Substitutions in a minibinder against a DUF4325 domain-containing protein

The target was a DUF4325 domain-containing protein from Actinomycetes.

Target sequence, possibly a single domain of the protein: MTKVKRYAGSFAGDKDAAATLREEVLKPGLAKHRVVLLDFDGVELATQSFMHALLAQAVREDPASLEHIEFKNCNDDIQALIEIVVDYAQEDFAVEED

Starting minibinder sequence: PRRVIDFIRENFPPHLARKTIRFFREVIKLPTLREKADAASDHFNDVFNEYLAENPGASDEDIKRFMRAMNSIFIMILAIHRALHN

None of these binders was made or assayed, so all structures and binding effects are computed predictions.

The first variant, A37E, was predicted to leave the stability of the complex about unchanged. Ala37, in helix 3 of the binder, had rested against target Tyr88. Glutamate instead touched target His52 and formed a salt bridge with target Arg60, but it also lay near the target's negatively charged Asp92, and binder Phe74 lost contact with Tyr88. These gains and costs may have cancelled. The starting design remained the running best.

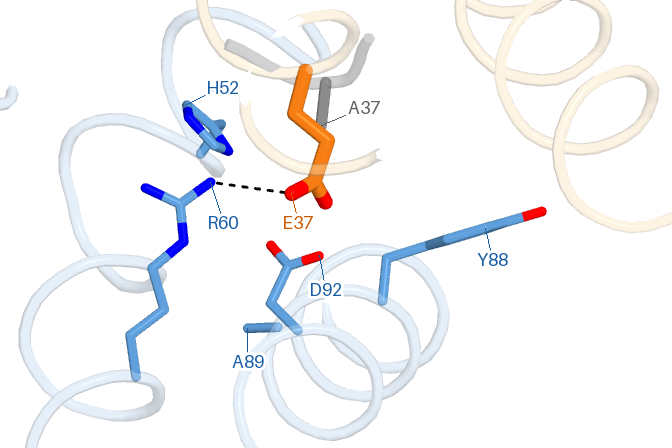
The A37E site, with the old side chain in gray, the new one in orange, and target His52, Arg60, Tyr88 and Asp92 in blue. These views use one predicted model apiece and draw its polar contacts as dashes; a bond that most other predictions lack is treated as absent in the text.

F74L, in binder helix 4, was computed to be roughly neutral and was not kept. Phenylalanine had contacted target Gln48 and Tyr88, whereas leucine reached only Gln48. Nearby, hydrogen bonding from the backbone of binder helix 3 shifted from target Ser49 to Gln48. A smaller hydrophobic side chain could apparently stand in for the ring.

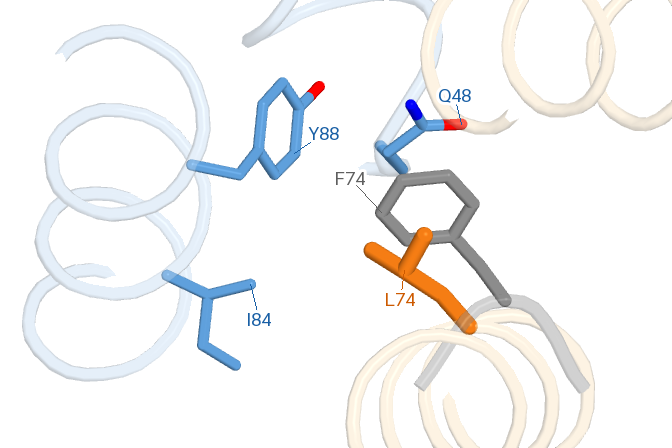
F74L beside target Gln48, Ile84 and Tyr88.

With F48W in helix 3, the design was neither a better nor a poorer predicted binder. Binder Phe48 had lain against Gly13 in a target loop, and the larger tryptophan extended that contact to target Phe11 and Thr47. The added contact brought no clear benefit, and phenylalanine stayed.

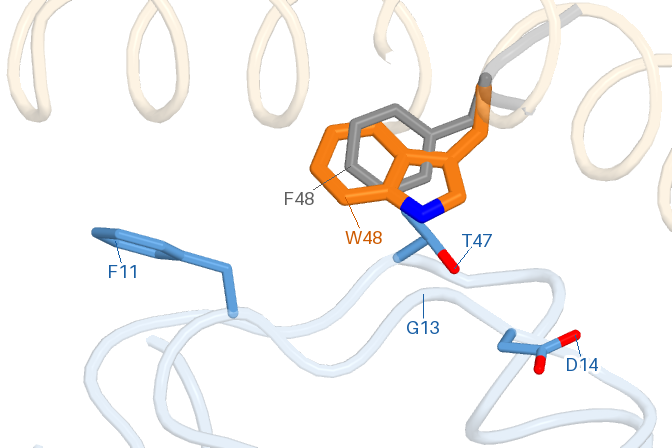
F48W with target Phe11, Gly13, Asp14 and Thr47.

The helix 4 substitution I63V had little predicted effect and was set aside. Isoleucine had leaned on target Phe11, which the shorter valine only grazed. That particular contact probably contributed little, perhaps because binder Asp60, Lys64 and Met67 also surrounded the ring.

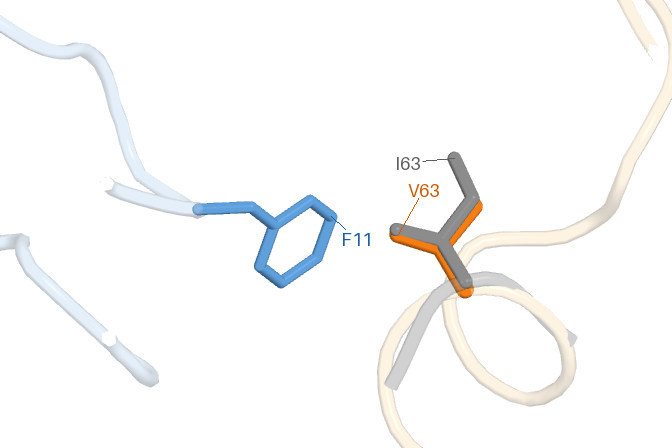
I63V next to target Phe11.

D42E, in helix 3, was predicted to stabilize the complex. Both aspartate and glutamate formed a salt bridge with target Lys15, while the backbone of binder Ser41 gained a hydrogen bond to target Gln48 in the variant. Glutamate's extra methylene may have let the charges pair with less strain and the helix settle more comfortably. This variant became the running best.

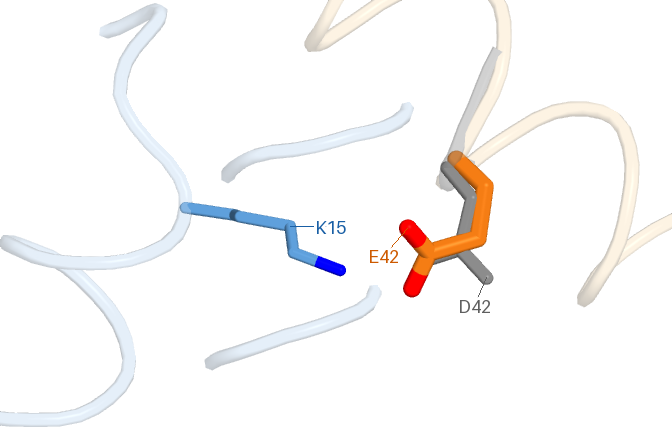
D42E and target Lys15.

Adding L33K to that design gave a poorer predicted binder, so leucine was retained. Leu33, in binder helix 3, had nestled against target Tyr88 and Glu91. Lysine still touched Tyr88 and formed a salt bridge with Glu91, but binder Arg82 lost its salt bridge to target Asp87. The new ion pair seemingly did not repay that loss and the removal of a branched hydrophobic side chain.

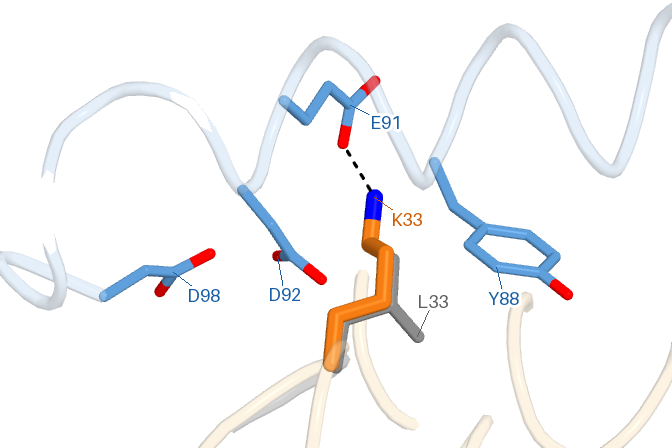
L33K near target Tyr88, Glu91 and Asp92.

K64Y was computed to be neither favorable nor unfavorable. At this helix 4 position, tyrosine preserved lysine's contacts with target Phe11 and Leu45 and exchanged a salt bridge with target Glu44 for a hydrogen bond to target Asp77. The trade appeared to be even, and the running best kept Lys64.

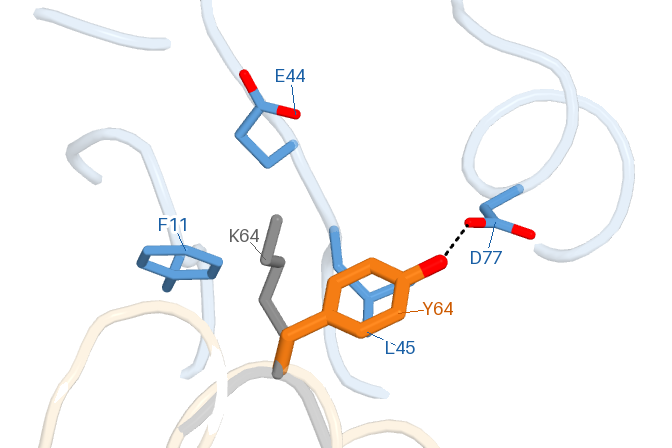
K64Y among target Phe11, Glu44, Leu45 and Asp77.

F74R was predicted to destabilize the complex severely and was rejected. Binder Phe74 had sat against target Gln48 and Tyr88, but the arginine variant could not be placed reliably on the target, leaving no new contacts to interpret. One plausible cause was the cost of putting a charge where a hydrophobic ring had been.

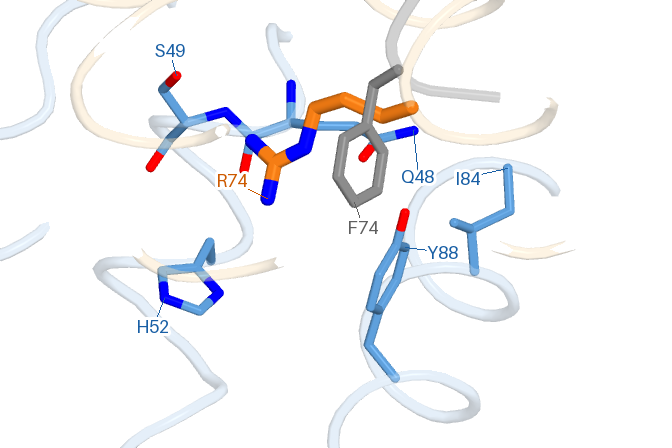
F74R with target Gln48, Ser49, His52, Ile84 and Tyr88.

The substitution M67V, in helix 4, was computed to be unfavorable. Methionine had stretched across the target loop residues Phe11, Leu45, Ala46 and Thr47, and valine held on to only Leu45 and Thr47. It was probably too short to fill the site, and new contacts from binder Phe48 to target Thr47 and binder Lys64 to target Glu44 did not compensate. Met67 stayed.

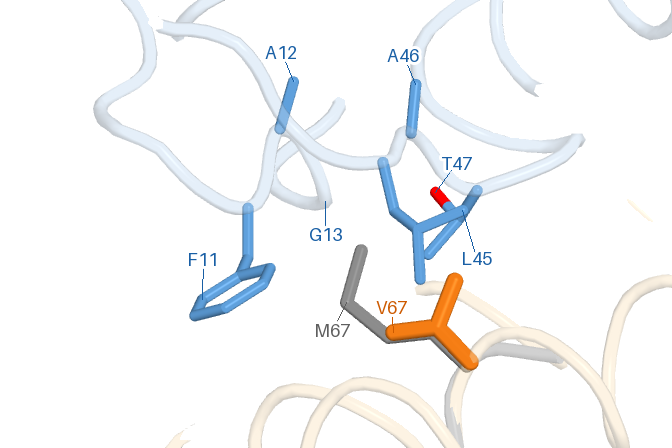
M67V against target Phe11, Leu45, Ala46 and Thr47.

D60W, also in helix 4, made a poorer predicted binder and was dropped. Aspartate had touched target Phe11, while tryptophan also reached target Ser10 and Glu44. Among the changes elsewhere, binder Arg68 lost contact with target Leu45. The bulky ring may have disturbed neighboring packing, although the contacts did not clearly explain the result.

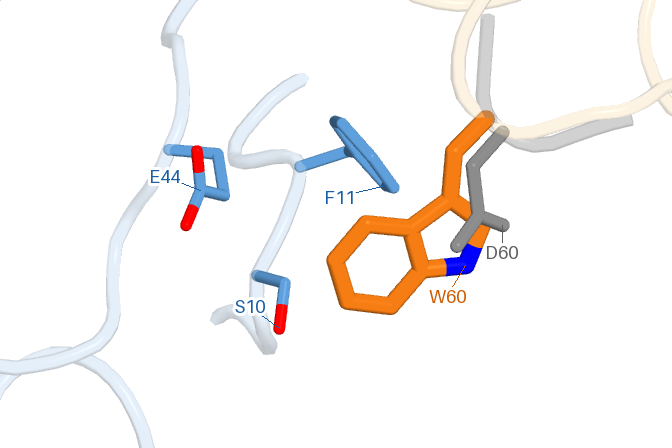
D60W beside target Ser10, Phe11 and Glu44.

The helix 3 substitution N49H was computed to be favorable. Asparagine had made no consistent contact with the target, whereas histidine lay against Asp14 in a target loop. An imidazole ring offers a flat surface and can donate a hydrogen bond, which plausibly suited this acidic neighbor. The running best now carried both D42E and N49H.

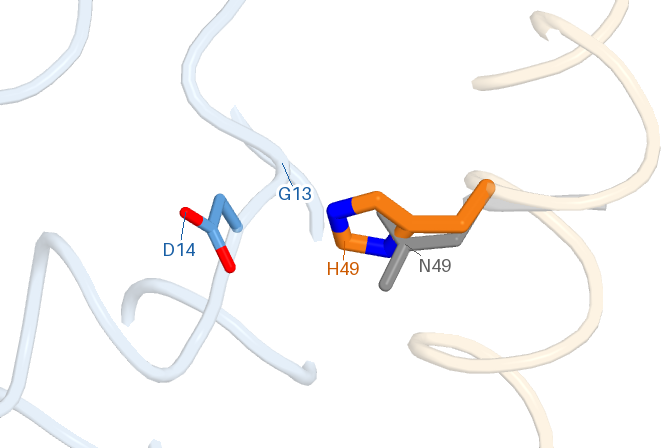
N49H with target Gly13 and Asp14.

On that background, M67I produced about as good a predicted binder and was not adopted. Isoleucine gave up methionine's contact with target Ala46 but retained target Phe11, Leu45 and Thr47. Binder Phe48 and Lys64 gained the same contacts as in the valine variant. Since valine had also lost Phe11, reaching that ring may have been what mattered at position 67.

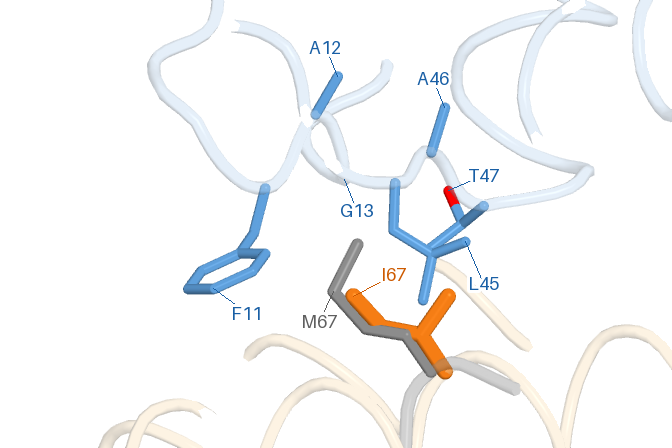
M67I alongside target Phe11, Leu45, Ala46 and Thr47.

F74H was computed to be strongly unfavorable, and Phe74 remained. Histidine kept the contact with target Gln48 but not with target Tyr88, and the backbones of binder Ala37 and Ser41 lost their hydrogen bonds to Gln48. Leucine had given up Tyr88 without penalty, so histidine's polarity and the disturbed hydrogen bonds were likelier causes than the missing tyrosine contact.

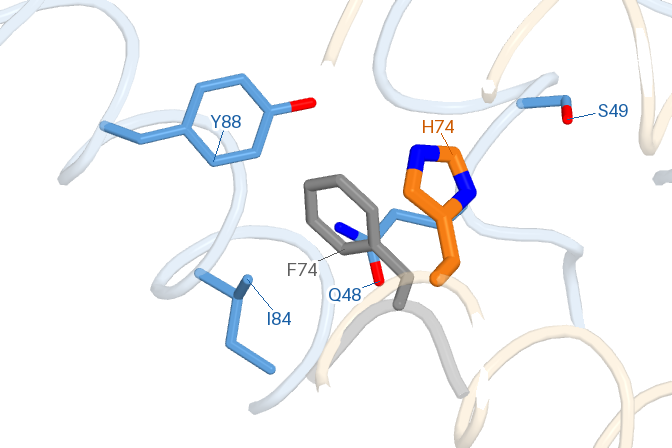
F74H near target Gln48, Ser49, Ile84 and Tyr88.

P1S, in the loop at the binder's amino terminus, yielded a better predicted binder. Neither proline nor serine made lasting contact with the target, so the interface offered no explanation. The substitution joined D42E and N49H in the running best.

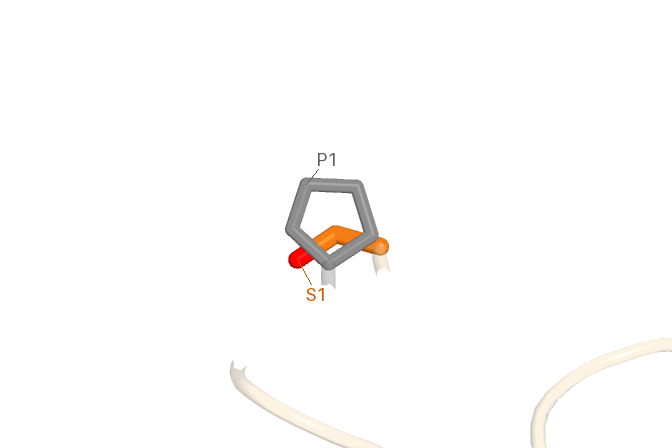
P1S, with no target residue close enough to be drawn.

R34M, in helix 3, was predicted neither to stabilize nor to destabilize the complex appreciably. Arginine had touched target Arg60 despite their like charges, and had contacted target Asp92, including through a backbone hydrogen bond. Methionine instead lay along target His52, Ala56, Arg60 and Tyr88, while binder Asp38 lost its salt bridge with Arg60. Relief of the repulsion may have been offset by the lost polar contacts. Arg34 was kept.

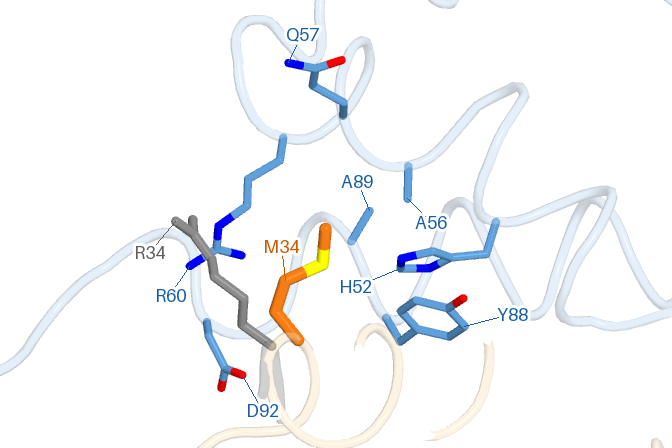
R34M among target His52, Ala56, Arg60, Tyr88 and Asp92.

F74R, tried again with N49H and P1S now present, gave a far poorer predicted binder and was discarded. In place of phenylalanine's packing with target Gln48 and Tyr88, arginine touched Gln48 and target His52 and hydrogen-bonded to His52, Tyr88 and the Gln48 backbone. As with histidine, binder Ala37 and Ser41 lost their backbone hydrogen bonds to Gln48. The new bonds probably could not pay for that disruption and for stripping water from a charged group.

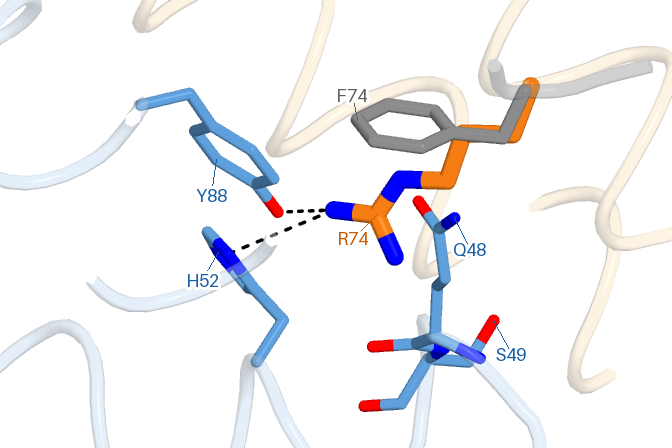
F74R beside target Gln48, Ser49, His52 and Tyr88.

The best design overall combined P1S, D42E and N49H. It was a far better predicted binder than the start, and its interface was modelled with confidence.

Final sequence: SRRVIDFIRENFPPHLARKTIRFFREVIKLPTLREKADAASEHFNDVFHEYLAENPGASDEDIKRFMRAMNSIFIMILAIHRALHN

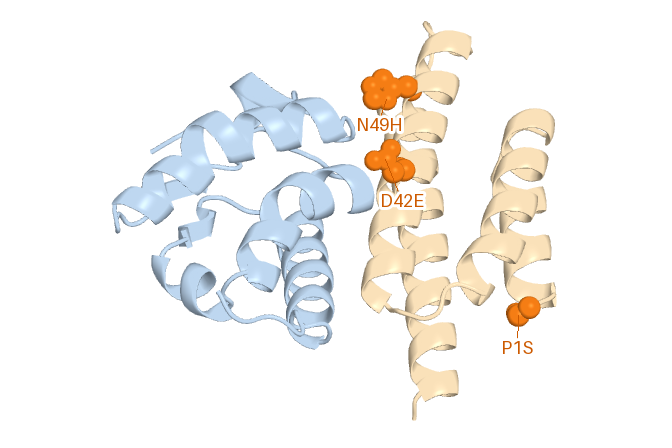
The whole final complex, with the target in pale blue, the binder in pale orange and the side chains that differ from the start as orange spheres.

The predictions favored an interface carried by binder helices 3 and 4, with hydrophobic side chains in two areas. In one, binder Leu33, Ala37, Phe74 and Leu78 gathered around target Tyr88, and binder Ile75 met target Ile84. Position 74 was the most sensitive of those varied, accepting nonpolar phenylalanine or leucine. In the other area, around target Phe11 and Leu45, binder position 67 appeared to need a hydrophobic side chain long enough to reach Phe11, such as methionine or isoleucine. Binder positions 34, 37, 48, 63 and 64 each tolerated the one alternative tried, without gain.

Among polar contacts, the predictions favored glutamate at binder position 42 facing target Lys15, and histidine at 49, which hydrogen-bonded to target Asp14 in the final model. That model also had hydrogen bonds from binder Ala37, Ser41, Asn45 and Asn71 to the target stretch from Ala46 to Ser49. Salt bridges linked binder Asp38 to target Arg60, binder Arg68 to target Asp77, and binder Arg82 to target Asp87 and Glu91, although those binder residues were never varied. Serine was preferred at position 1 for no evident structural reason.

The predictions disfavored arginine or histidine at binder position 74 most strongly, and also lysine at 33, valine at 67 and tryptophan at 60. They gave little support to adding bulk or a salt bridge at the expense of contacts already in place.